# Mutating a nanobody against a cyanobacterial DUF1257 protein

The starting design is a 120-residue nanobody with no settled place on its target, a DUF1257 domain-containing protein from Cyanobacteriota. Every structure and binding outcome here is computed rather than measured.

Target sequence: MSHLSILPTVLRDADLLEACLGSMGLSPQRDVQLQGFGGEQRAVVVMLQLDADIALGWCRCNDGSLALVGDLQRLSRSRSLEPLLARITREYAARDALRQARSHLSDALVCVGD

Starting nanobody: QLQLVESGGGLVQAGGSLRLSCTASGFIIGMGWFRQGPGKEREFVASIRLFNGAIYYADSVKGRFTISRDNAKNTLYLQMNSLKSEDTAVYYCAASNGPGGYLRDYVDYWGKGTRVTVSS

Residues are numbered sequentially along each chain, not by an antibody scheme, and belong to the nanobody unless marked as the target's. Each variant is built on the working design, the best so far, and compared with it. Mutations come in pairs, so each outcome belongs to the pair.

## R49Q and F51L

The R49Q, F51L variant is predicted to bind less tightly than the starting design. Both mutations sit in CDR2, the second binding loop, where one removes a positive charge and the other an aromatic ring. Neither design can be placed reliably on the target, so contacts cannot explain the difference.

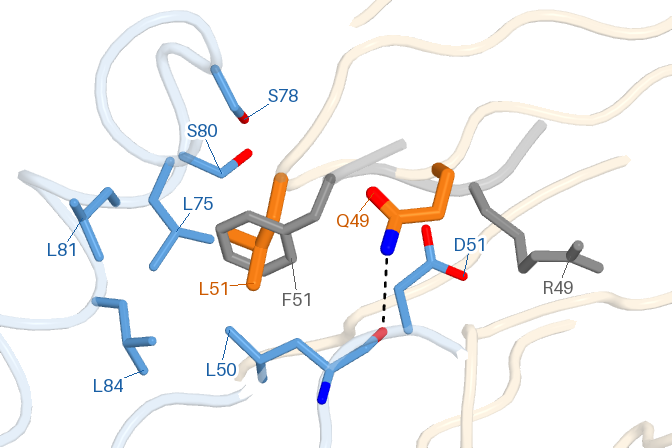
R49Q and F51L near target L50, D51, L75 and L84, with old side chains in gray, new ones in orange and target residues in blue. These views use one predicted model apiece and draw its polar contacts as dashes; a bond that most other predictions lack is treated as absent in the text.

## R49S and L50Y

For R49S with L50Y, the computed consequence is a loss in binding. A small hydroxyl side chain replaces arginine, while its neighbor becomes a bulky aromatic. The pose remains uncertain, as does the cause, and the starting design stays.

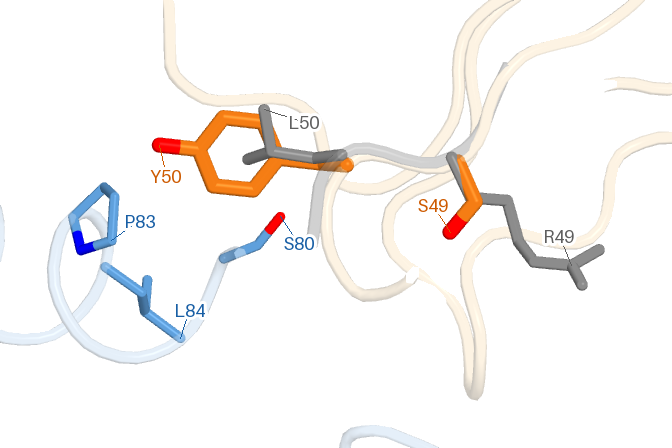
R49S and L50Y near target S80, P83 and L84, with the old binder laid onto the new pose.

## F51L and R104L

With F51L and R104L built in, the nanobody is expected to be a looser partner. Leucines replace a ring in CDR2 and a charge in CDR3, the third binding loop. There is still no dependable interface to interpret, and neither mutation is kept.

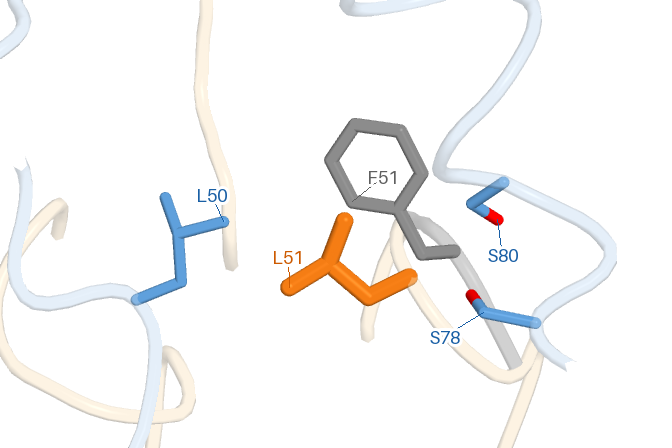
F51L near target L50, S78 and S80, with the old binder laid onto the new pose.

## R49N and N52T

The prediction for R49N with N52T is improved binding, and a defined pose appears. N49 hydrogen bonds to the backbone of target L50, and both N49 and T52 pack against target D51 and hydrogen bond to it. Short polar side chains plausibly suit this target strand because they can donate hydrogen bonds at close range.

Elsewhere in this pose, F51 and F27 rest on largely hydrophobic surface, while N97 and G100 bond to target backbone. This variant becomes the working design.

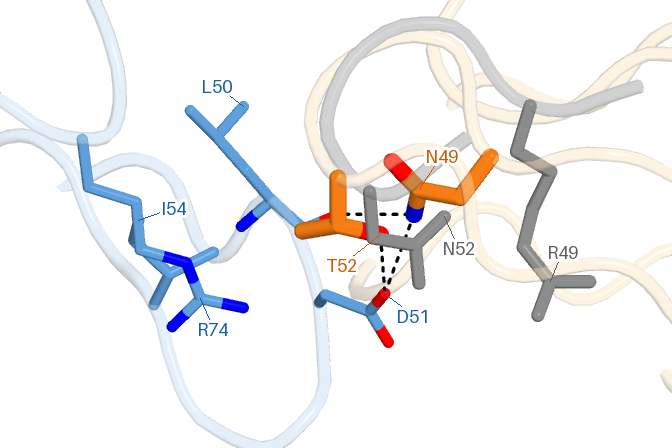
R49N and N52T beside target L50, D51, I54 and R74.

## F51L and G100Y

The F51L, G100Y variant is modelled as a much poorer binder. In the working design, F51 lies against target L50, L75, S80 and L84, and G100 makes a backbone-to-backbone hydrogen bond with target Q49. The variant loses its clear pose. Leucine may cover too little of the hydrophobic patch, or tyrosine may crowd a close backbone approach.

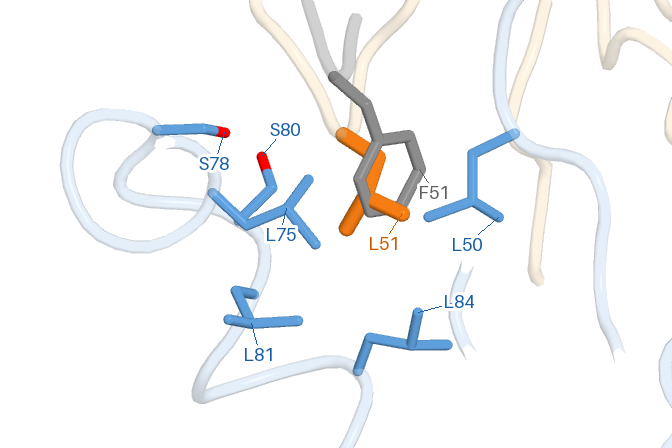
F51L among target L50, L75, S80, L81 and L84.

## T52R and G100Y

Modelling says T52R with G100Y greatly weakens the interface. The hydrogen bonds from T52 to target D51 and from G100 to target Q49 give way to an uncertain pose. Arginine looks like a natural partner for aspartate, but it may be too long here, or any benefit may be masked by the tyrosine.

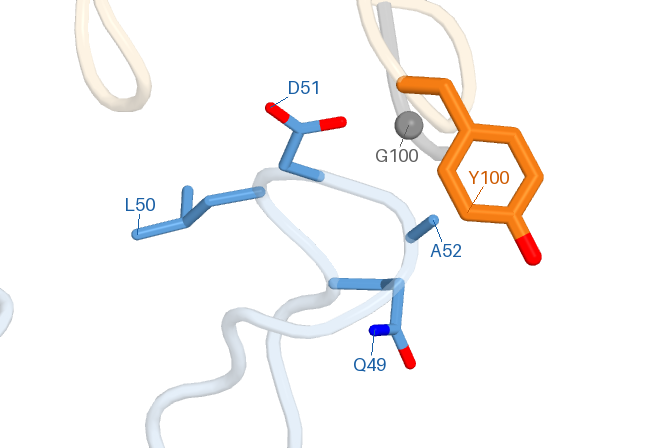
G100Y beside target Q49, L50, D51 and A52.

## N49I and F51L

Taken together, N49I and F51L are predicted to make binding far less tight. Isoleucine is close to asparagine in size, but its side chain cannot hydrogen bond to target L50 or D51. Leucine at 51 also takes the ring off the target's leucine patch. Either could explain why the nanobody no longer settles in place.

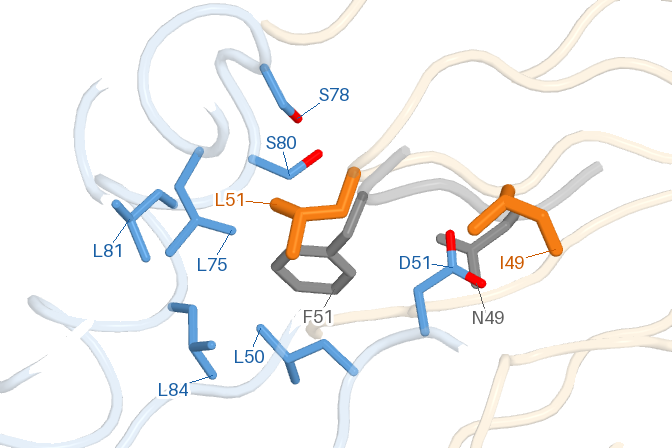
N49I and F51L near target L50, D51, L75 and L84.

## F27H and A54F

The computed effect of F27H with A54F is a loss in binding. F27, in the first binding loop, normally nestles against target M24, P83, L84 and R87, while A54 only grazes target D51. The variant has no reliable pose. Histidine may be too polar for that helical surface, and phenylalanine may be a poor neighbor for an acid.

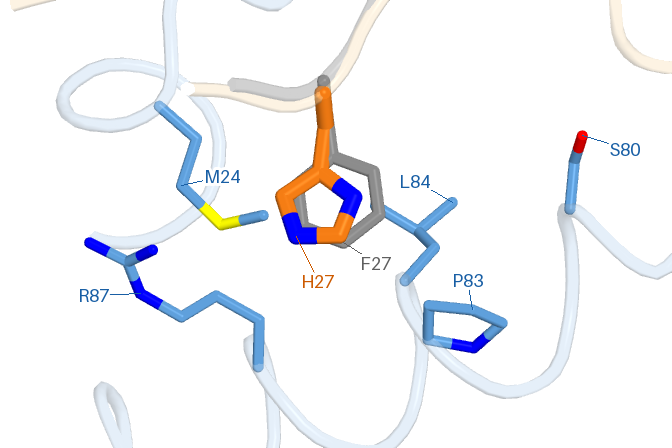
F27H against target M24, P83, L84 and R87.

## F51W and A54K

Given F51W and A54K, the nanobody is expected to be a tighter partner. Tryptophan keeps the phenylalanine's contacts and also reaches target L81, suggesting that the larger ring fills the patch better. K54 trades alanine's faint touch on target D51 for a salt bridge with target D53.

There are possible costs: the lysine sits near the like charge of target R74, and the nanobody's L50 loses a backbone hydrogen bond to target S80. Both mutations join R49N and N52T in the working design.

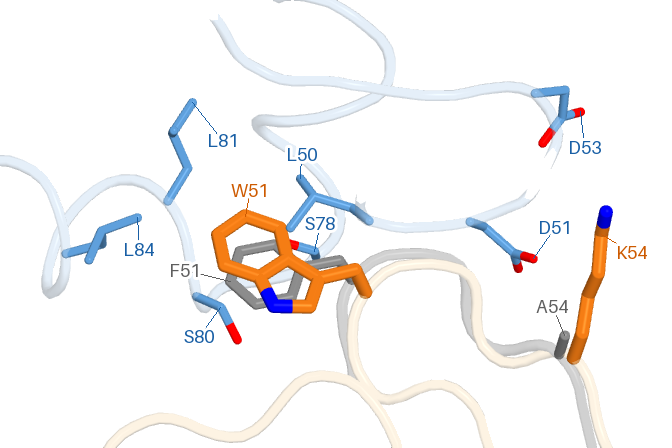
F51W and A54K near target L50, D51, D53, L81 and L84.

## F27L and G100I

For F27L with G100I, the prediction is severely impaired binding. No clear pose survives. Leucine is hydrophobic but lacks the flat face that F27 lays against target P83 and L84. Isoleucine adds bulk and restricts the backbone where glycine bonds to target Q49, so it may upset that pairing.

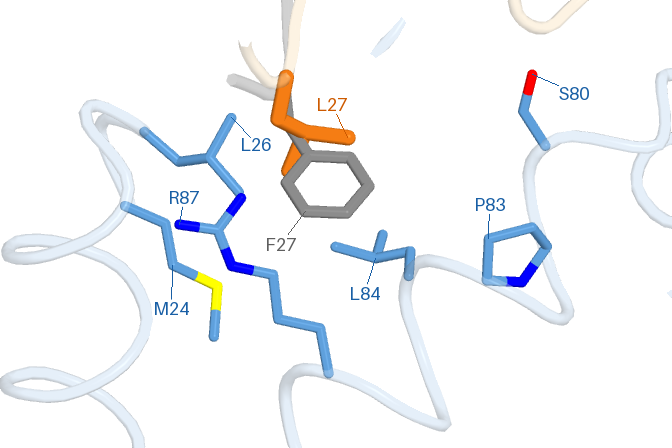
F27L near target M24, L26, P83, L84 and R87.

## N49W and W51H

The N49W, W51H variant comes out of the modelling as a badly compromised binder. A large ring replaces the small amide bonded to target L50 and D51, and a smaller, polar ring replaces the tryptophan on the target's leucines. With no trustworthy pose to inspect, a reasonable guess is that one or both now mismatch their surroundings.

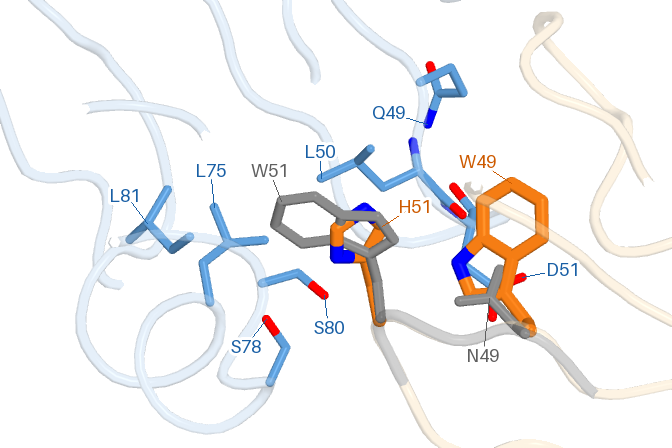
N49W and W51H near target L50, D51, L75 and L81, with the variant laid onto the earlier design's pose.

## N49Q and G98H

Modelling indicates that N49Q with G98H weakens the interface, though the pose stays defined. The longer Q49 still bonds to the backbone of target L50 but loses both its packing and its hydrogen bond with target D51. G98 brushes target Q49, whereas H98 finds no lasting contact. G100 also switches its backbone bond from target Q49 to target L50, which may reflect a less favorable seating of the loop.

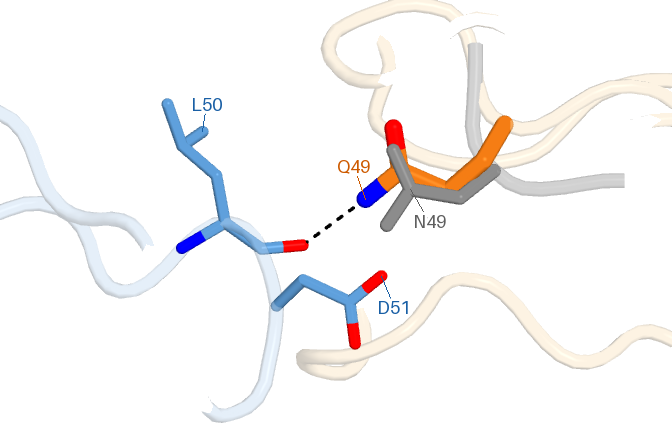
N49Q beside target L50 and D51.

## N49Y and N97W

The N49Y, N97W variant is predicted to bind far less tightly than the working design. Before mutation, N97 hydrogen bonds to the backbone of target G25 and lies against target G25 and L26, while N49 holds target L50 and D51. Afterward the pose is unresolved. Large aromatics probably fit poorly where compact amides approach the target's main chain.

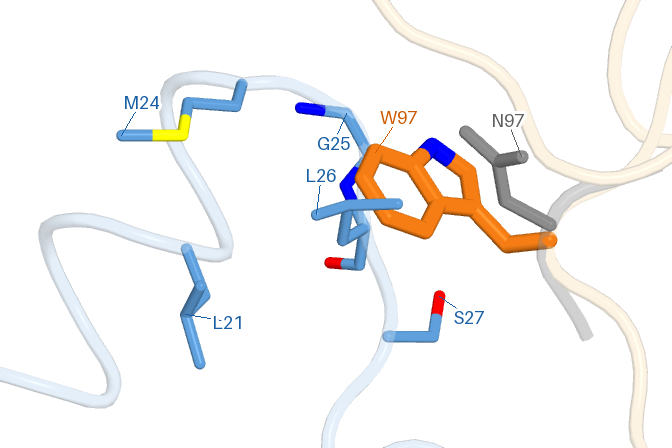
N97W near target M24, G25, L26 and S27, with the variant laid onto the earlier design's pose.

## T52N and N97R

T52N with N97R brings a large computed loss in binding. Position 52 reverts to its starting residue, giving up the hydroxyl beside target D51, and a long, charged arginine replaces the amide at target G25. The nanobody cannot be placed with confidence, and either change could be responsible.

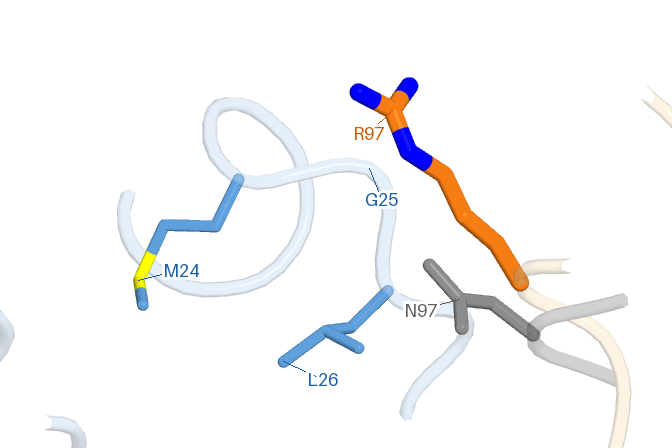
N97R beside target M24, G25 and L26.

## L50V and T52S

Carrying L50V and T52S, the nanobody is expected to be a tighter partner. V50 skims target S78 and S80 just as leucine does, and S52 keeps threonine's hydrogen bond and packing with target D51. Elsewhere, framework residue N71 gains a hydrogen bond to the backbone of target S78, while N49 loses its bond to target D51.

The smaller side chains may let the nanobody reseat, but this exchange does not clearly explain the gain. Both mutations enter the working design.

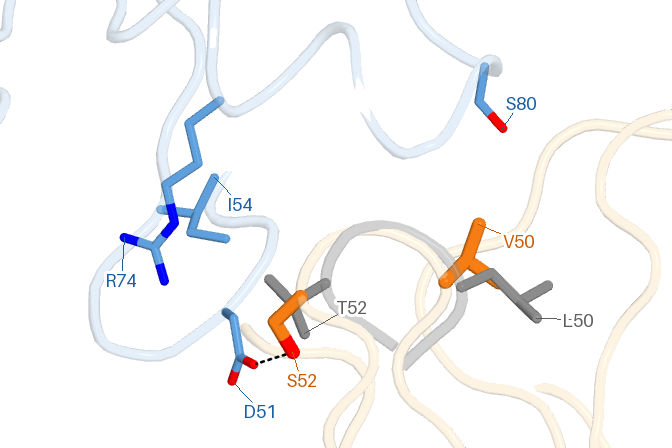
L50V and T52S near target D51, I54, R74 and S80.

## W51L and D105E

The prediction for W51L with D105E is sharply impaired binding. W51 spans target L50, L75, S80, L81 and L84, whereas D105 has no consistent target contact, and the variant lacks a settled pose. Losing the broad ring is the likelier cause, although an indirect effect of the longer acid on CDR3 cannot be excluded.

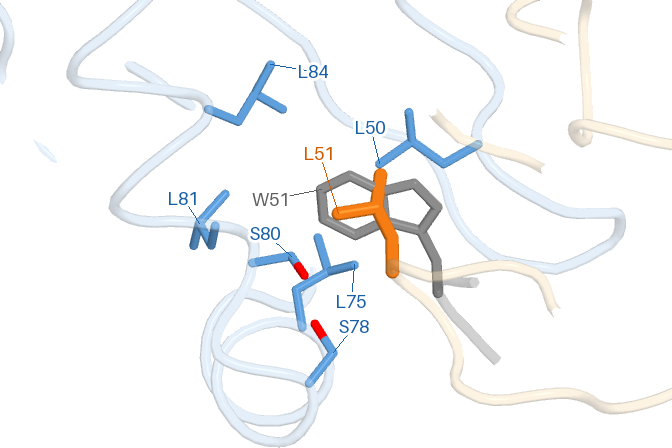
W51L among target L50, L75, S80, L81 and L84.

## The resulting design

The best design carries R49N, L50V, F51W, N52S and A54K. It is predicted to bind far better than the starting nanobody, with moderate confidence in the modelled interface.

Final nanobody: QLQLVESGGGLVQAGGSLRLSCTASGFIIGMGWFRQGPGKEREFVASINVWSGKIYYADSVKGRFTISRDNAKNTLYLQMNSLKSEDTAVYYCAASNGPGGYLRDYVDYWGKGTRVTVSS

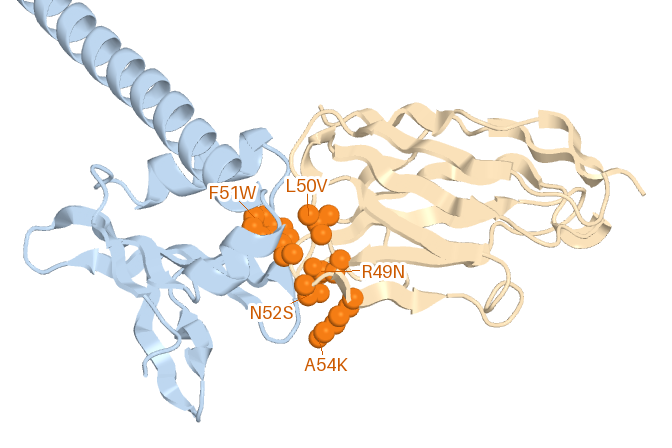
The whole final complex, with the target in pale blue, the nanobody in pale orange and side chains that differ from the start as orange spheres.

## What this target wants from a binder

The predictions favor a broad aromatic at position 51, with tryptophan covering the target's patch of L50, L75, L81 and L84. F27 extends the hydrophobic contact across target P83, L84 and R87, and I29, never mutated, rests on target L26 and L50.

Around that core, they favor compact polar side chains: asparagine at 49 and 97 to bond with the backbone of target L50 and G25, respectively, and serine or threonine at 52 for target D51. Lysine at 54 pairs with target D53, N71 reaches target S78, and valine suffices at 50. P99 lies against target Q49, where glycine at 100 makes its backbone bond.

The changes to avoid are those that accompany predicted losses: leucine or histidine at 27 or 51, hydrophobic or longer side chains at 49, arginine or asparagine at 52, and bulk at 97 or 100. None is tested alone, so these are inferences from pairs. Together they point to large rings on the target's hydrophobic surface and small residues wherever the nanobody meets its backbone.